Nanobody substitutions against the sporulation protein YabP

The nanobody covered two stretches of strand on YabP, a sporulation protein from the Terrabacteria group, and the loop following one of them. This surface mixed hydrophobic side chains with charged ones and offered backbone groups for hydrogen bonding. All structures and binding outcomes here were computational predictions, and none was measured.

Target: MEFEHKMEGQTQIVTLKNRKNLEITGIKKIESLNSEEFFIHTNLGDMLVRGEQLEMQHLDIEKGILWINGLVYSIEYVESLKKNKNKSSFMGKLFK

Starting nanobody: EVQLVESGGGLVQAGGSLRLSCVASGITEPLWDTAWYRQPPGNERDWVATIVGSVTAYADSVKGRFTVSRDNAKNTLYLQMNSLEPEDTATYYCWDNDNKIWGQGTLVTVSS

The predicted pose of the binder on its target:
């Protein structure tokens, strides 16, 4: 998916090649990561990447560029409103 | 006020090793989301290596030769550089992503 290359002065590009090579720009911080998921704060919202054998191949944190290799299952923008607040309510919305 | 001070740079022959240190002061939380960058003479500042918690990532040009590590008891970030090549000549900077601050840099010169 491609916006007009910017949205209110912020841009992000997500590129997935062969379900194995995922490149994301606009990264602000990686909240958590392991071989099955990455939870990432981005300039356009929080993002959850799920898969298996996920590895961080490139992380230029100053420019906000992240490359992940592995088998990608899903890439989801998460409207998790605040940290641990209302986790059960959020999980209910996510599964409906 | 958070400050980062790099040290350990110098002149070394190709094939040699250096260990860079980046000491943080004035921080209120342990270093977590940090990286090394380098600026070759006359060029842009390039990403070298990142450490987030205990997870690391490296630029292709330094994989297998450089190792980033952190000692939070000393508030210090390290870069071990082995098998140095003349193309590694640059001023090396540390970056703290939580505080958005650069160090002042330490010059590494690798001679043939």
């Amino acid at each position: 998916m491609e916006f007009e290359h910017k949205m209110e002065g912020q841009t992000q590009i997500v590129t997935l090649k062969n379900r194995k090579n995922l490149e994301i720009t606009g990264i602000k911080k990686i909240e958590s990561l392991n071989s099955e998921e990455f939870f990432i704060h981005t300039n356009l919202g929080d993002m959850l990447v799920r898969g298996e054998q996920l590895e961080m191949q490139h992380l230029d944190i100053e420019k906000g560029i992240l490359w992940i290799n592995g088998l990608v299952y899903s890439i989801e923008y998460v409207e998790s409103l605040k940290k641990n607040k209302n986790k059960s309510s959020f999980m209910g919305k996510l599964f409906k | 006020e958070v400050q980062l001070v790099e040290s350990g740079g110098g002149l070394v022959q190709a094939g040699g090793s250096l260990r860079l240190s980046c000491v943080a002061s004035g921080i209120t939380e342990p270093l977590w989301d940090t990286a090394w960058y380098r600026q070759p003479p006359g060029n842009e500042r390039d990403w070298v290596a990142t450490i987030v918690g205990s997870v690391t990532a490296y630029a292709d040009s330094v994989k297998g030769r450089f190792t980033v590590s952190r000692d939070n008891a000393k508030n210090t970030l390290y870069l071990q550089m082995n098998s140095l090549e003349p193309e590694d000549t640059a001023t090396y900077y540390c970056w703290d992503n939580d505080n958005k601050i650069w160090g002042q840099g330490t010059l590494v010169t690798v001679s043939s």

Numbering runs sequentially along each chain, without an antibody scheme. At the start, the binder's framework residues Y37, W47 and W102 lay along target H58 to E62, while binder A35, T50, W95 and N97 surrounded target I61. Each design was compared with its parent, the best sequence up to that point.

The first design combined A57S in CDR2 with K100S in CDR3. The alanine had packed against target M56, and the lysine had grazed target K28. Predicted affinity decreased, and the model could not place the variant with confidence. A hydroxyl may have been unwelcome beside methionine, but the two substitutions could not be separated here.

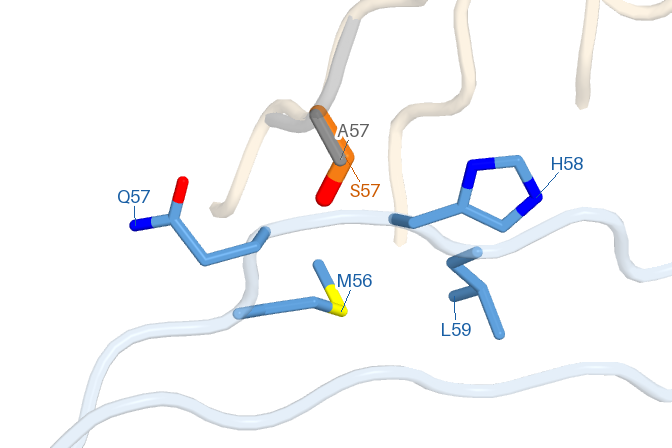
A57S overlaid on the parent's pose near target M56, Q57, H58 and L59, with the old side chain gray, the new one orange and target residues blue. Only one of the repeated predictions is pictured each time, with dashes for its possible hydrogen bonds; the text goes by what most predictions agree on, which may be fewer bonds.

V52S replaced a CDR2 valine that only brushed target I30 and L59. This design was superior by the score and became the parent. The serine made no consistent contact with the target, so the contacts did not explain the gain.

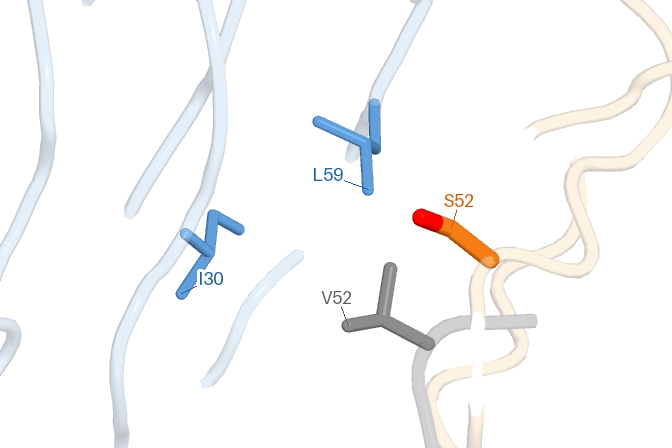
V52S with target I30 and L59.

A57S was then made alone, changing an alanine that now lightly touched target M56 and L59. Predicted affinity decreased sharply, and no reliable pose emerged. The likely problem was a polar group beside hydrophobic side chains, where it could lose water without adequate compensation.

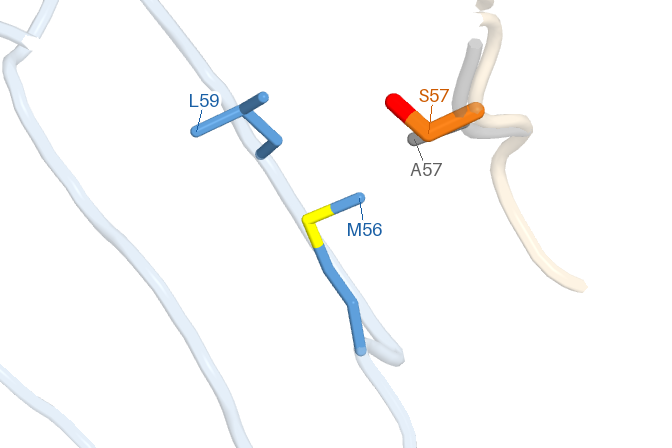
A57S overlaid on the parent's pose beside target M56 and L59.

The next design paired A57S with D33L in CDR1. The aspartate had grazed target I61, and the alanine M56 and L59. By the score the pair was far inferior, and its placement was uncertain. Since A57S alone had already caused a large loss, this said little about leucine.

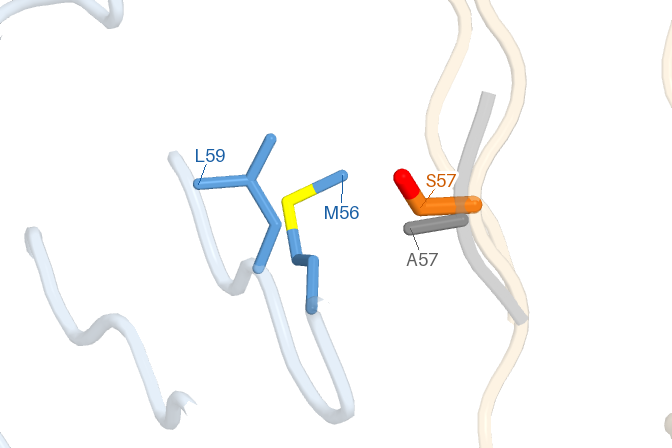
A57S overlaid on the parent's pose, with target M56 and L59.

A57V and Y58G changed neighbors in CDR2, where the alanine had been in slight contact with target M56 and L59 and the tyrosine with Q57. Predicted affinity increased, and both substitutions were carried forward. The valine packed against target M56, Q57 and L59, while the glycine only skimmed Q57. A larger, branched hydrophobic side chain plausibly filled space that alanine had left open, although this design did not isolate it.

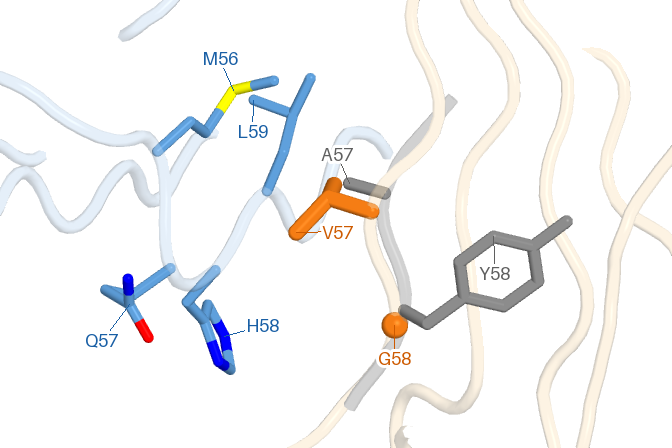
A57V and Y58G with target M56, Q57, H58 and L59.

S52K and N97R introduced two positive charges. The serine had lightly touched target L59, and the CDR3 asparagine had rested against I61. The result was a large decrease in predicted affinity, with no dependable pose. Either long side chain could have crowded the interface or been repelled by the target's nearby lysines.

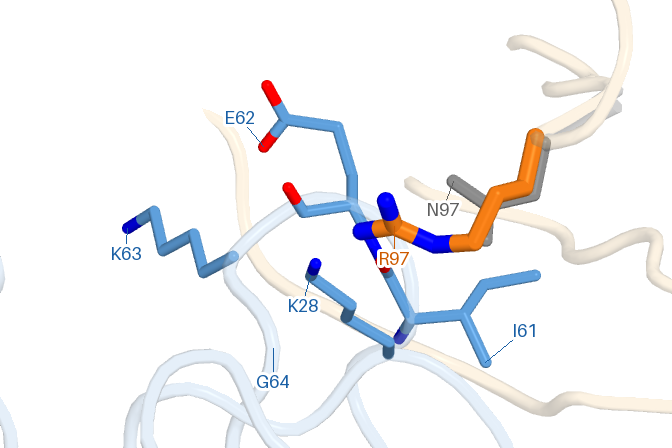
N97R overlaid on the parent's pose near target K28, I61, E62 and K63.

D33E lengthened an acidic side chain that packed on target I61, and the accompanying S52V restored valine where serine had grazed L59. The combination was superior by the score and became the new parent. Binder E33 packed against target K29 and I61 and hydrogen bonded to the backbone of I30, while binder V52 packed against I30. Binder W32 and N97 also gained hydrogen bonds to the target backbone, at I30 and K28 respectively. Glutamate's extra methylene may have let it reach this strand. Serine had earlier outperformed valine at position 52, which pointed toward E33 as the source of the gain, but neither substitution was tested alone on this parent.

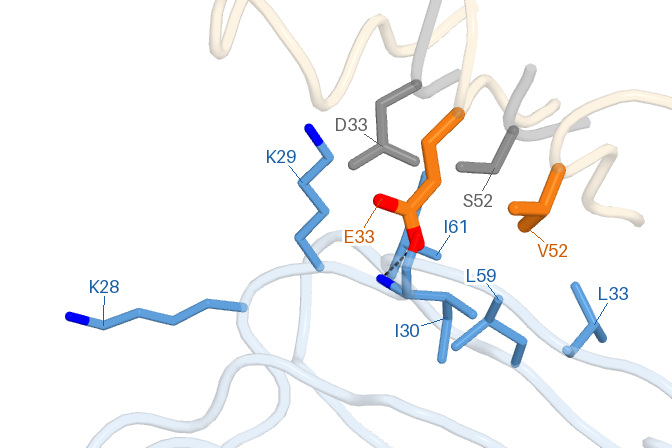
D33E and S52V with target K28, K29, I30, L33, L59 and I61.

E33F came together with K100I. The glutamate had contacted target K29, I61 and the I30 backbone, whereas the lysine had only brushed K28. Predicted affinity decreased greatly, and the complex could not be modelled confidently. A phenyl ring cannot hydrogen bond as a carboxylate does or complement a nearby lysine's charge, which may explain the loss, though the isoleucine could have contributed.

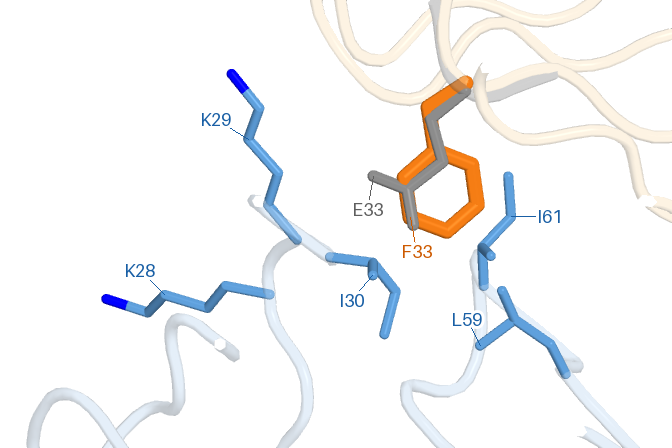
E33F overlaid on the parent's pose near target K28, K29, I30, L59 and I61.

V57S and G58Y replaced a valine lying against target M56, Q57 and H58 and a glycine just touching Q57. This design was far inferior by the score. The serine still packed on target M56 and H58 and formed a hydrogen bond to the L59 backbone, while the tyrosine grazed Q57. Binder V52 gained contact with target M56, but binder W95 lost its packing on E62. The added hydrogen bond apparently did not make up for the poorer fit.

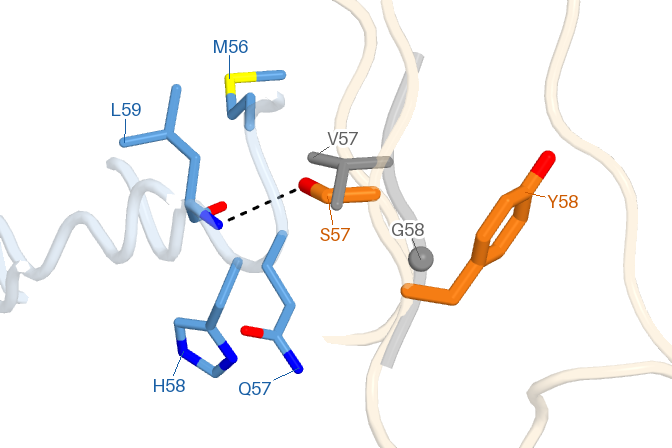
V57S and G58Y with target M56, Q57, H58 and L59.

E33G and V57A shortened two side chains, the glutamate that reached target K29, I30 and I61 and the valine that covered M56 to H58. A steep decrease in predicted affinity followed. The glycine only grazed I61, and the alanine kept just M56. Binder D98 gained a salt bridge to target K29, and binder K100 a hydrogen bond to the K28 backbone. These probably could not replace what the two longer side chains had supplied, though the blame could not be divided.

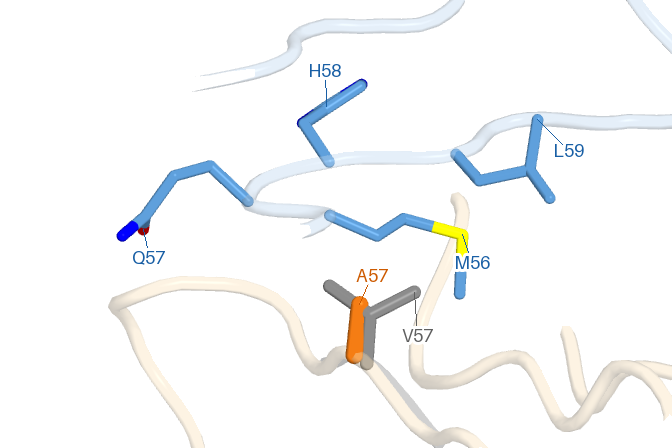
V57A with target M56, Q57, H58 and L59.

In CDR3, N97F was combined with D98S. The asparagine had hydrogen bonded to the backbone of target K28 and packed on I61, while the aspartate had no persistent contact. The variant was much inferior by the score and lacked a trustworthy pose. Position 97 was the likelier cause, since it held the direct contacts.

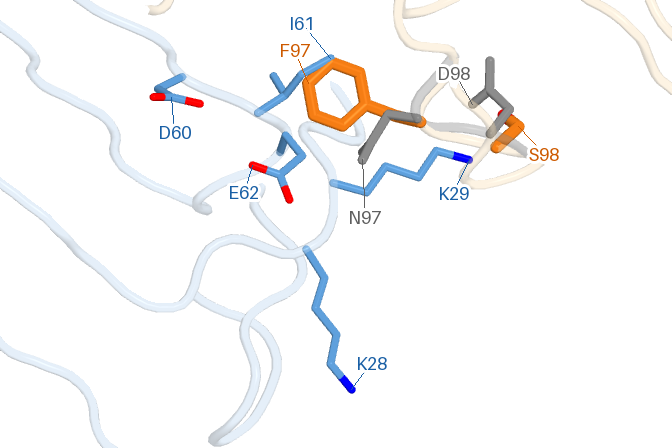
N97F and D98S overlaid on the parent's pose near target K28, K29, D60, I61 and E62.

V57S by itself exchanged the valine on target M56, Q57 and H58 for a small polar residue. Predicted affinity decreased by a wide margin. The serine retained M56 and Q57, and binder W32 and V52 picked up target L33 and M56 respectively. However, binder A35 lost target I61, and binder W95 lost E62. This suggested that V57 helped seat the whole nanobody, beyond its local packing.

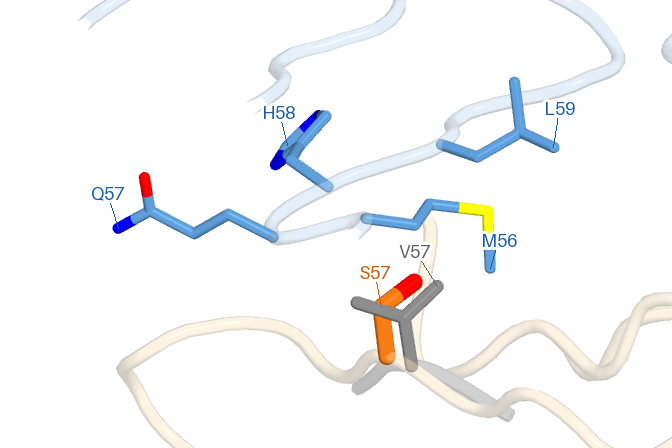
V57S with target M56, Q57, H58 and L59.

N97F was also tried singly, replacing the asparagine that bridged the target's K28 backbone and I61. It proved far inferior by the score, with no convincing placement, so D98S was not needed for such a loss. Together with the arginine design, this suggested that the site suited a compact polar side chain and had little room for bulk.

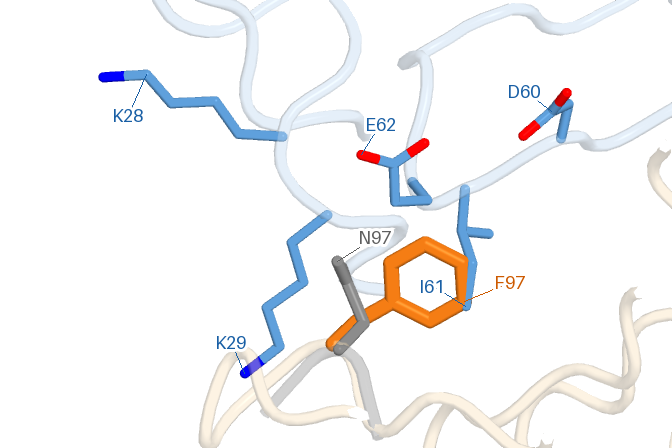
N97F overlaid on the parent's pose beside target K28, K29, D60, I61 and E62.

T34Y in CDR1 was paired with V57A. The threonine had skimmed target I61, and the valine had packed on M56, Q57 and H58. Predicted affinity decreased heavily. The tyrosine found no lasting contact, while the alanine kept all of valine's partners. Binder V52 gained target M56 and binder D98 formed a salt bridge to K29, but binder A35 and W95 lost their packing on I61 and E62 respectively. The resemblance to V57S suggested that shrinking position 57 had shifted the binder, although the tyrosine could also have done so.

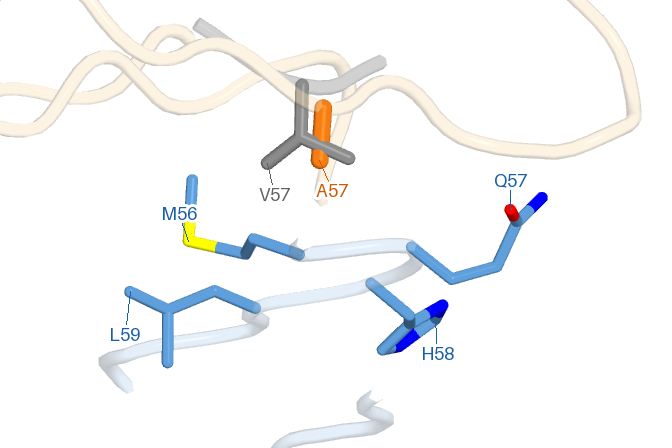
V57A beside target M56, Q57, H58 and L59.

G58Y alone restored the original tyrosine where glycine had been just touching target Q57. Predicted affinity was essentially unchanged, and the parent was kept. The tyrosine likewise only grazed Q57. This indifference implied that the earlier gain from A57V with Y58G had come mainly from the valine.

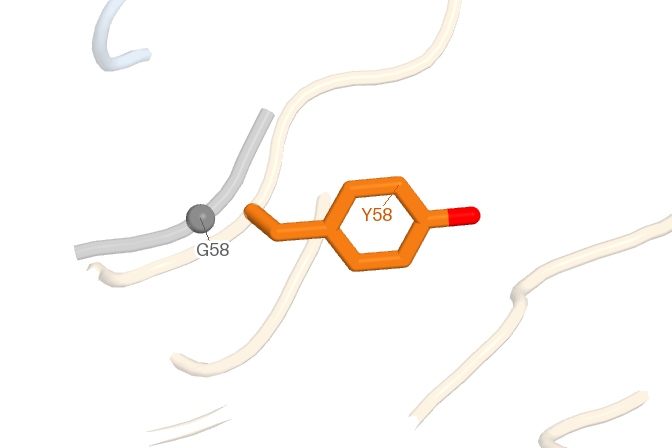
G58Y, with no target residue close enough to be drawn.

E29S removed a charge from the binder's CDR1 at a position with no consistent target contact. The design was inferior by the score. The serine made no regular contact either, so direct interactions did not account for the loss; loop shape or longer-range attraction to the target's lysines may have mattered.

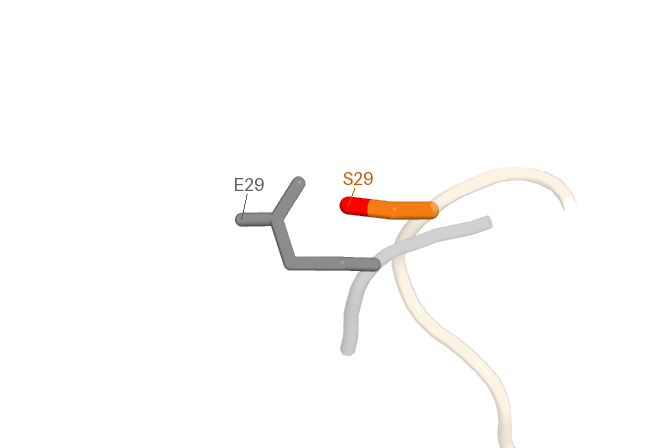
Binder E29S, with no target residue near enough to be shown.

A35R put a long, charged side chain in place of the CDR1 alanine that packed on target I61. Predicted affinity decreased drastically, and no confident binding position was found. Arginine probably could not fit where a methyl group had sat against isoleucine, even with the target's acidic D60 and E62 nearby.

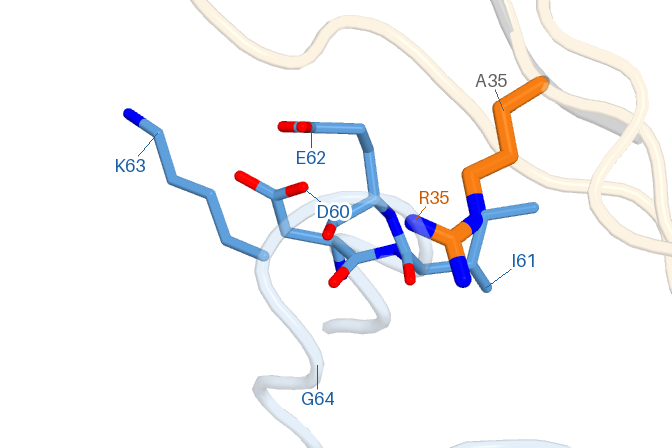
A35R overlaid on the parent's pose near target D60, I61, E62 and K63.

The best design overall carried D33E, A57V and Y58G, with position 52 back at its original valine. It was far superior to the starting nanobody by the score, although its predicted interface was only moderately confident.

Final nanobody: EVQLVESGGGLVQAGGSLRLSCVASGITEPLWETAWYRQPPGNERDWVATIVGSVTVGADSVKGRFTVSRDNAKNTLYLQMNSLEPEDTATYYCWDNDNKIWGQGTLVTVSS

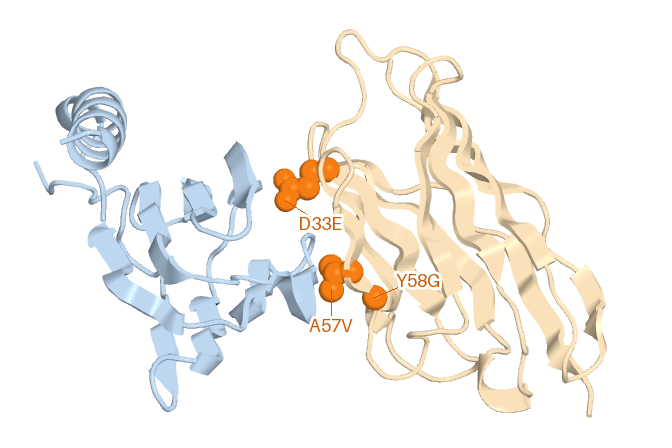
The whole final complex, with the target pale blue, the binder pale orange and side chains that differ from the start as orange spheres.

The predictions favored a binder that packed closely along target M56 to E62 while hydrogen bonding to the backbone at K28 and I30. Binder Y37, W47, T50, V55, W95 and W102 provided much of the contact surface, but were never varied. Among the tested positions, the favored side chains were a branched hydrophobic valine at 57 against target M56 to H58, a small alanine at 35 against I61, a compact polar asparagine at 97 and, less cleanly isolated, a glutamate at 33 reaching toward K29 and I30. Binder E29 was worth keeping, position 58 accepted glycine or tyrosine, and the preference at 52 remained unsettled. The predictions argued against serine and probably alanine at 57, against bulky residues at 35 and 97, and against trading close packing for an extra hydrogen bond or salt bridge.